Client: How does a nanobody grip a helical surface where acidic side chains, which prefer water, lie beside hydrophobic ones? My target is a YozE SAM-like domain-containing protein from Vagococcus.

Target: MRNKSFHQFVQTKRNPKATDALATLAEEICQDSQFPRFSTEYNEISRYLEDSVNYVQSMDHFDVLWQQYEENT

Starting nanobody: EVQLVESGGGVVQPGGSLRLSCAASGSIYSNNLMAWYRQAPGKQRELVALIISDGLSVSADSVKGRFTISRVNAKDTVYLQMNSLRPEDTALYYCYMLQRYDSRQFEYWGQGTLVTVSS

Predicted structure:
């Protein structure tokens, strides 16, 4: 049903000069060349972020970005 | 299992204020996201505001400057302070919680509390 992947959504929110926690995570996701770029699935992305990267300070920050993505479906 | 109970809804004139409360009970973990959603008749449910355990919050553009979400973690309670209310804020307001356990997420919804803004 969604016409954007989560990665595509995060790219539209990119602000590389912002310093807050949400902007920092968004920038790391945009710069991550291994990110699942086509995924629309919470569990796939959540597992990737928990298991495969070291830049996530809190999964709560991901959950905030995810809820914003859900709102734009 | 988690139960969410909203209160504080009612009827108010335009420009008025209301404070919604949502008390969570049950198996509540230290890290969770709580939120308020609303649904007006004939419209899709929409996010109003969310807040995570460390106090970081986000609000919809339509309510920025008027609504403030806050929480008291010791009470497992989230609040929505609604100021400068408008007729278009009329809706059923739902409390929502997302929490993680053992690599799984769980979502919970309250039954809703009605807010009516009428002249």
């Amino acid at each position: 049903m969604r016409n954007k992947s989560f990665h595509q959504f995060v790219q539209t929110k990119r602000n590389p000069k912002a310093t807050d926690a949400l902007a920092t995570l968004a920038e790391e996701i945009c710069q991550d060349s291994q990110f699942p770029r086509f995924s629309t699935e919470y569990n796939e992305i959540s597992r990737y972020l928990e298991d495969s990267v070291n830049y996530v300070q809190s999964m709560d920050h991901f959950d905030v970005l995810w809820q914003q993505y859900e709102e734009n479906t | 299992e988690v139960q969410l109970v909203e209160s504080g809804g009612g009827v108010v004139q335009p420009g008025g204020s209301l404070r919604l409360s949502c008390a969570a009970s049950g198996s509540i973990y230290s890290n969770n996201l709580m939120a308020w959603y609303r649904q007006a008749p004939g419209k899709q449910r929409e996010l109003v505001a969310l807040i995570i355990s460390d106090g970081l919050s986000v609000s919809a553009d339509s309510v920025k400057g008027r609504f403030t979400i806050s929480r008291v973690n010791a009470k497992d309670t989230v609040y929505l302070q609604m100021n400068s209310l408008r007729p278009e804020d009329t809706a059923l307001y739902y409390c929502y919680m997302l929490q993680r356990y053992d690599s799984r997420q769980f979502e919970y919804w309250g039954q809703g509390t009605l807010v009516t803004v009428s002249s």

Consultant: It has to cover the greasy groups without stranding the charges. Numbering each chain sequentially, binder L33, L50 and I52 start out around target V64, close to the target's acidic D60 and D63. All structures and binding changes here come from computation, not from laboratory measurement. Each mutant is compared with the template, the best design so far.

Client: What does N31D do in CDR1?

Consultant: Computed binding is essentially unchanged, so the template stays. Binder N31 only grazes target D60. Aspartate packs against it but brings like charges together, and the two effects may cancel.

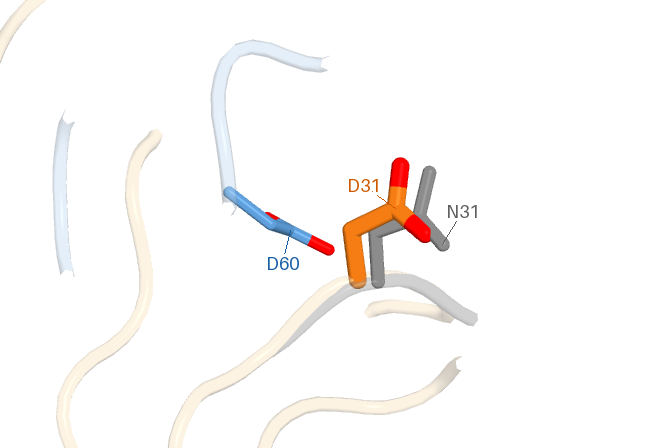
N31D beside target D60, with the old side chain gray, the new one orange and the target blue. Only one of the repeated predictions is pictured each time, with dashes for its possible hydrogen bonds; the discussion ignores those that don't recur across predictions.

Client: And R100F in CDR3?

Consultant: That is a large predicted loss. Binder R100 hydrogen-bonds to target Y42 and S46, rests on M59 and forms a salt bridge with D63. The mutant has no reliable pose, plausibly because phenylalanine cannot supply those polar interactions.

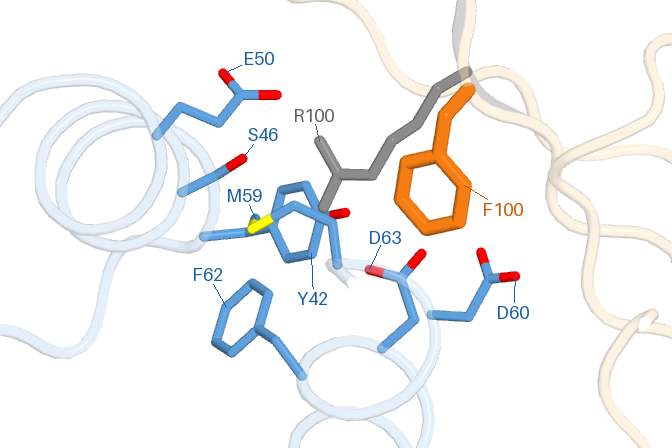
R100F overlaid on the earlier pose, with target Y42, S46, M59 and D63.

Client: What about R100H?

Consultant: It is predicted to improve binding and becomes the template. Histidine gives up the salt bridge and the bond to target S46, but hydrogen-bonds to Y42, E50 and D63 while still touching M59. A polar ring apparently suits these acidic surroundings. Elsewhere, binder N32 and D54 gain hydrogen bonds to target D60 and H61, while binder L47 loses hold of target E71.

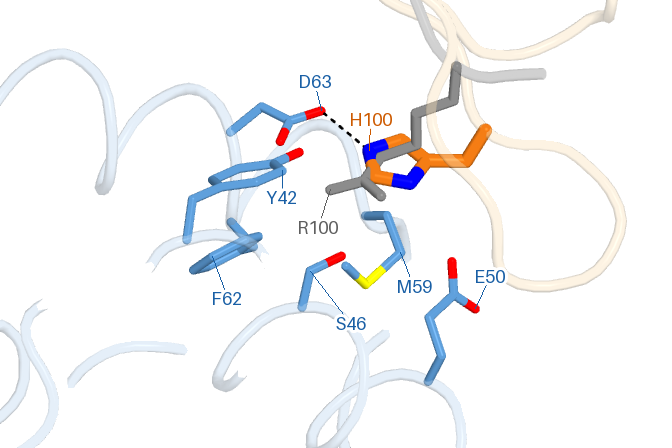
R100H among target Y42, E50, M59 and D63.

Client: How does L98M fare, also in CDR3?

Consultant: Computed binding goes up, and the mutation is kept. Both side chains lie against target D63, so that contact alone does not explain the gain. Flexible methionine may let its neighbors settle: binder L33 now reaches target V64 and Q67, although the new bonds to target D60 and H61 disappear.

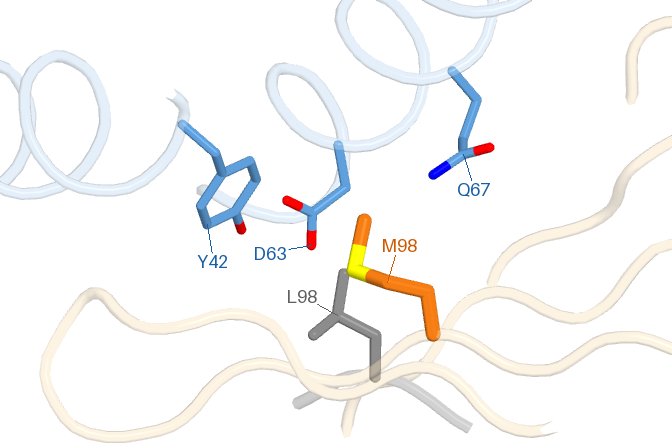
L98M with target Y42, D63 and Q67.

Client: Suppose V58N in CDR2 comes with H100V?

Consultant: The calculation strongly disfavors the pair and gives no dependable pose. In the template, binder V58 merely brushes target L22, V64 and Q68, whereas binder H100 hydrogen-bonds to target D63. Valine cannot make that bond, a likely cost, but the two mutations cannot be separated.

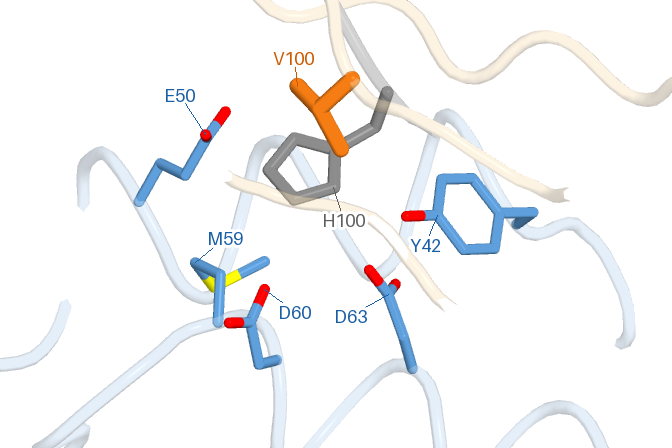
H100V overlaid on the earlier pose, near target Y42, M59 and D63.

Client: What happens with L33E in CDR1?

Consultant: Computed binding falls sharply. Binder L33 sits against target D63, V64 and Q67. The mutant's placement is uncertain, but glutamate would presumably bury a negative charge beside both an acid and a hydrophobic side chain.

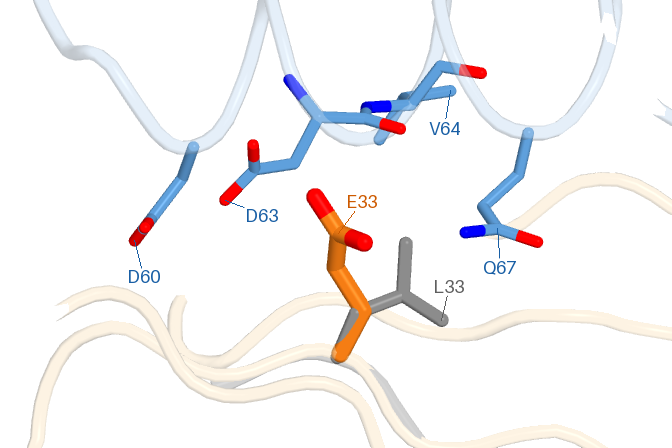
L33E overlaid on the earlier pose, with target D60, D63, V64 and Q67.

Client: And the neutral version, L33Q?

Consultant: Also a large predicted loss, with no trustworthy pose. Charge repulsion therefore seems insufficient as an explanation. Losing leucine's nonpolar cover over target V64 probably matters too.

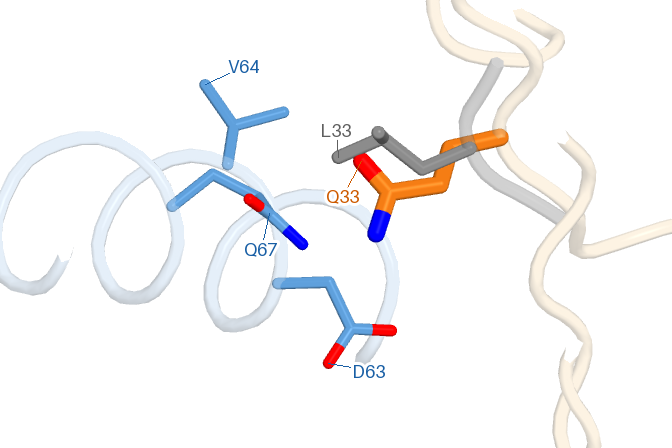
L33Q beside target D63, V64 and Q67.

Client: How about I52R in CDR2?

Consultant: It is predicted to impair binding severely. Binder I52 touches target D60 and V64. Arginine could in principle pair with the acid, yet no convincing pose emerges. A long, charged side chain may fit poorly so near the valine.

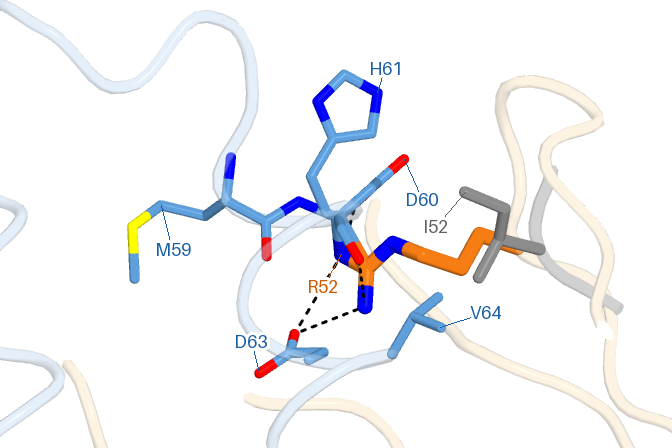
I52R with target D60, H61 and V64.

Client: What of L56I in the same loop?

Consultant: Computed binding goes down, so leucine stays. Both isomers contact target L22, leaving the loss unexplained by the contacts. Branching closer to the backbone may make the fit less comfortable.

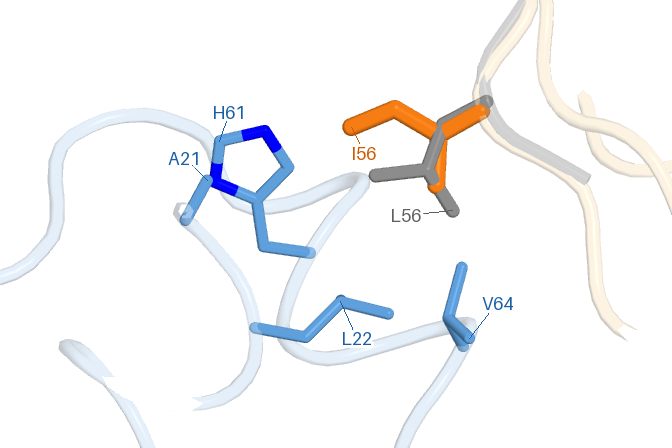
L56I near target A21, L22, H61 and V64.

Client: Back in CDR1, what does N31S do?

Consultant: It is favored by the calculation and joins the template. Asparagine by now leans on target D60, whereas serine hydrogen-bonds to it. A short hydroxyl donor seems a better partner for that carboxylate than either asparagine or aspartate.

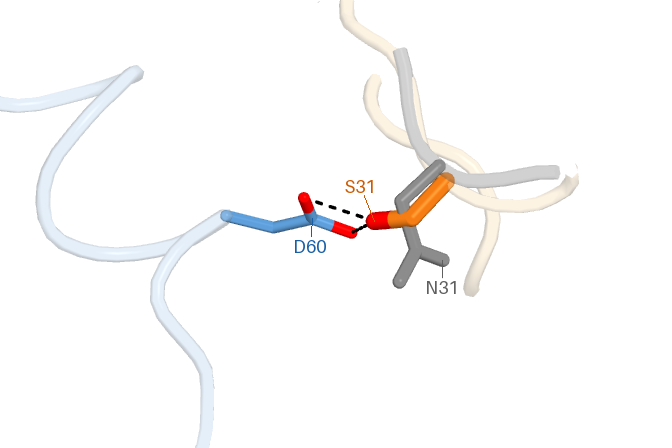
N31S beside target D60.

Client: And L50R with D54S, both in CDR2?

Consultant: Together they give a large predicted loss and no reliable placement. Binder L50 covers target V64, while binder D54 hardly reaches target H61. Putting a charge against the valine is the likelier problem, though neither mutation is isolated.

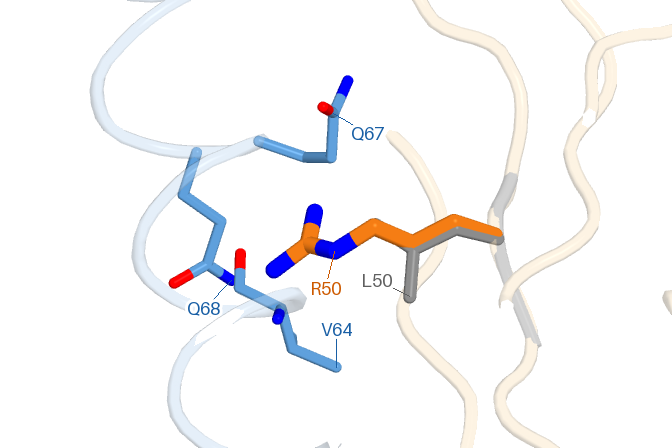
L50R overlaid on the earlier pose, with target V64, Q67 and Q68.

Client: How does L33W compare with the template?

Consultant: It is predicted to impair binding. Tryptophan retains leucine's contacts with target D63, V64 and Q67, but its bulk seems to shift the interface. Binder S31 switches from target D60 to S58, and binder S53 picks up D60. Meanwhile, the binder's framework residues Y37 and L47 lose their hydrogen bonds to target Q67 and E71.

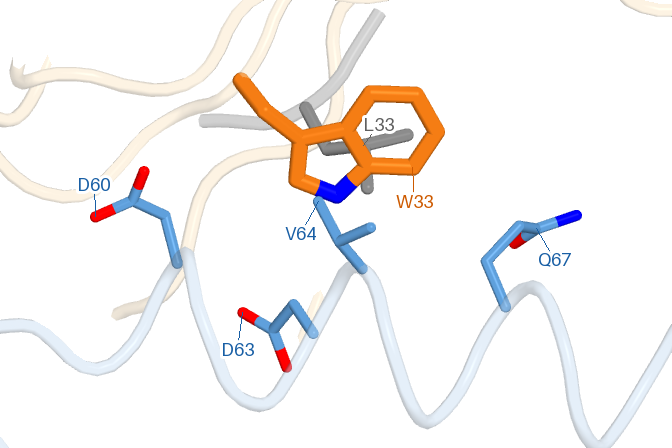
L33W among target D60, D63, V64 and Q67.

Client: What about L50F alone?

Consultant: Computed binding drops steeply, and the pose is unresolved. Leucine rests on target V64, where a rigid, larger ring may not fit. Being hydrophobic is apparently not enough at this position.

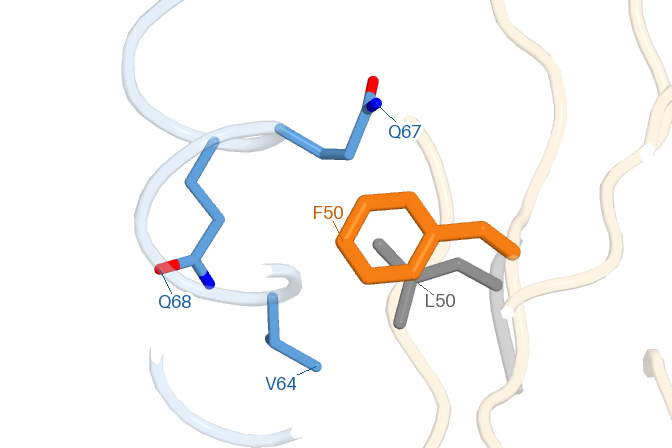
L50F near target V64, Q67 and Q68.

Client: What if CDR3 takes H100R and Q105R together?

Consultant: That is a predicted gain, and both enter the template. Where histidine hydrogen-bonds to target D63, the restored arginine forms salt bridges with E50, D60 and D63 and bonds to the backbone of M59. Binder Q105 touches only target Y42, while its replacement also lies against W66 and pairs with E70. A salt bridge between binder D102 and target R47 is lost, as is the contact of binder L33 with target Q67. Since histidine outranks arginine earlier, the preference at 100 probably depends on its neighbors, and the credit belongs to the pair.

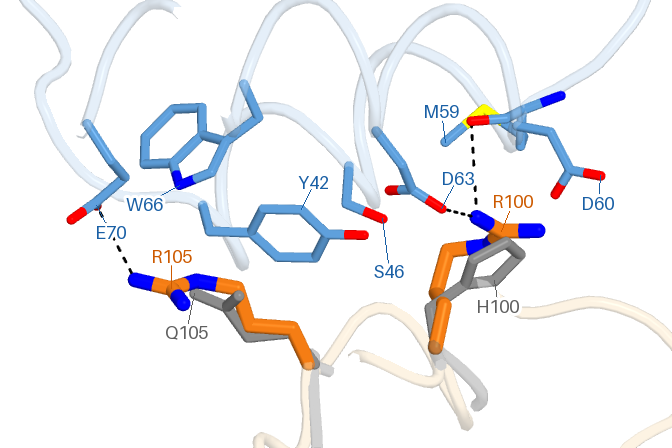
H100R and Q105R with target Y42, M59, D60, D63, W66 and E70.

Client: And R100M with R105Y?

Consultant: The calculation heavily disfavors them, leaving no credible pose. The template's two arginines engage target E50, D60, D63 and E70. Methionine and tyrosine could still pack but cannot form salt bridges, which probably explains their joint cost.

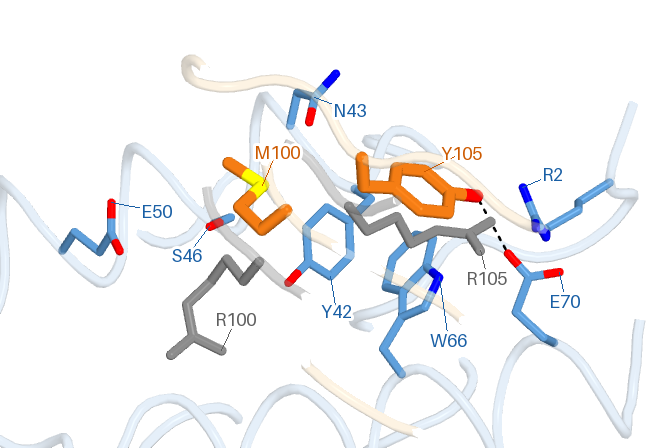
R100M and R105Y overlaid on the earlier pose, near target Y42, E50, W66 and E70.

Client: What does R104Q do in that loop?

Consultant: Computed binding holds level, and the template keeps arginine. Either side chain rests on target N43, suggesting that charge matters little here.

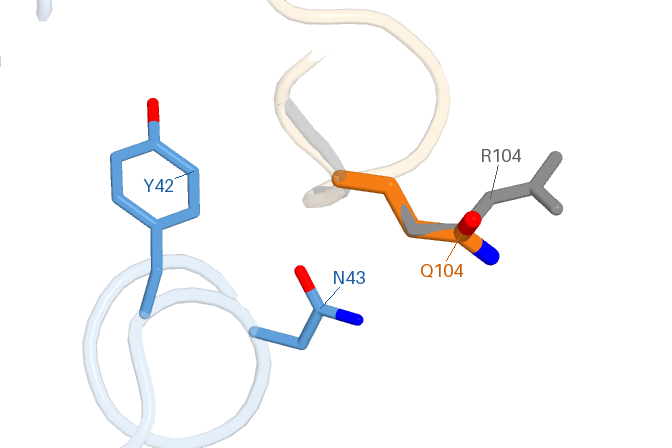
R104Q beside target Y42 and N43.

Client: How about L33S with R104N?

Consultant: The pair is a predicted loss. Binder S33 loses leucine's contact with target V64 and scarcely meets D63, while binder N104 only skims target Y42 and N43. Binder V58 now touches target V64, but binder R100 loses its bond to the target's M59 backbone. Both shorter side chains may loosen the packing, in unknown proportions.

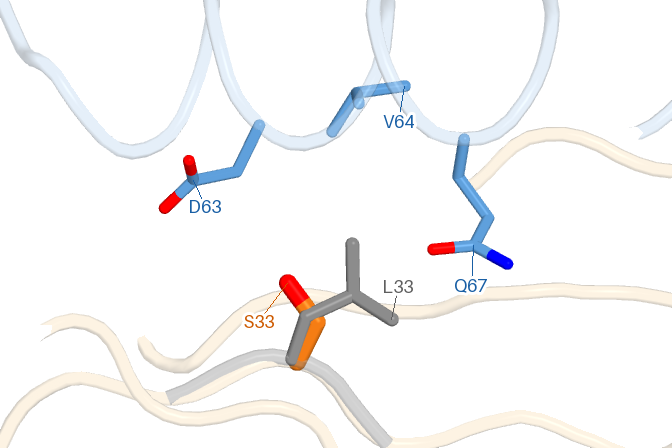
L33S with target D63, V64 and Q67.

Client: Which design comes out best overall?

Consultant: The one carrying N31S, L98M and Q105R, with position 100 back at arginine. Its predicted binding is far better than the starting design's, and its interface is modelled with confidence.

Final nanobody: EVQLVESGGGVVQPGGSLRLSCAASGSIYSSNLMAWYRQAPGKQRELVALIISDGLSVSADSVKGRFTISRVNAKDTVYLQMNSLRPEDTALYYCYMMQRYDSRRFEYWGQGTLVTVSS

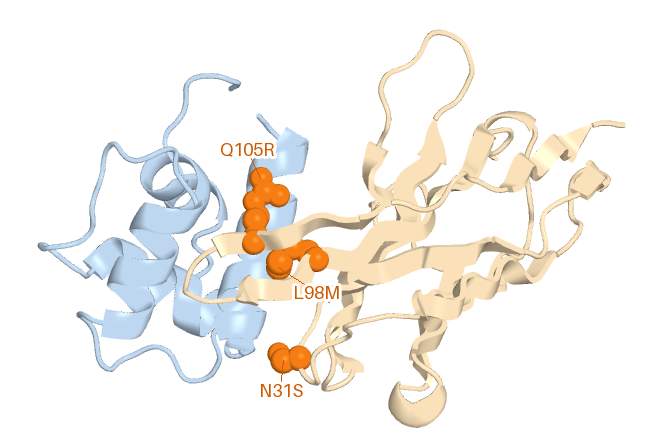
The final complex, with the target pale blue, the binder pale orange and side chains that differ from the start as orange spheres.

Client: So what does this target want from a binder?

Consultant: The predictions favor a fitted aliphatic patch with polar partners around it. Binder L33, L50 and I52 enclose target V64, binder L56 covers target L22, and binder M98 lies along target D63. Position 31 does best with a small donor for target D60. Position 100 favors a hydrogen-bond donor, and the best combination puts arginine at both 100 and 105, facing the target's acids. Binder Y37 and Y96 bond to target Q67, binder L47 to target E71, and binder S103 to target S46 and E50, although no mutant tests these positions. Position 104 tolerates glutamine.

The calculations argue against charged or polar residues in the aliphatic patch, aromatic bulk at 33 or 50, isoleucine at 56, and nonpolar side chains at 100.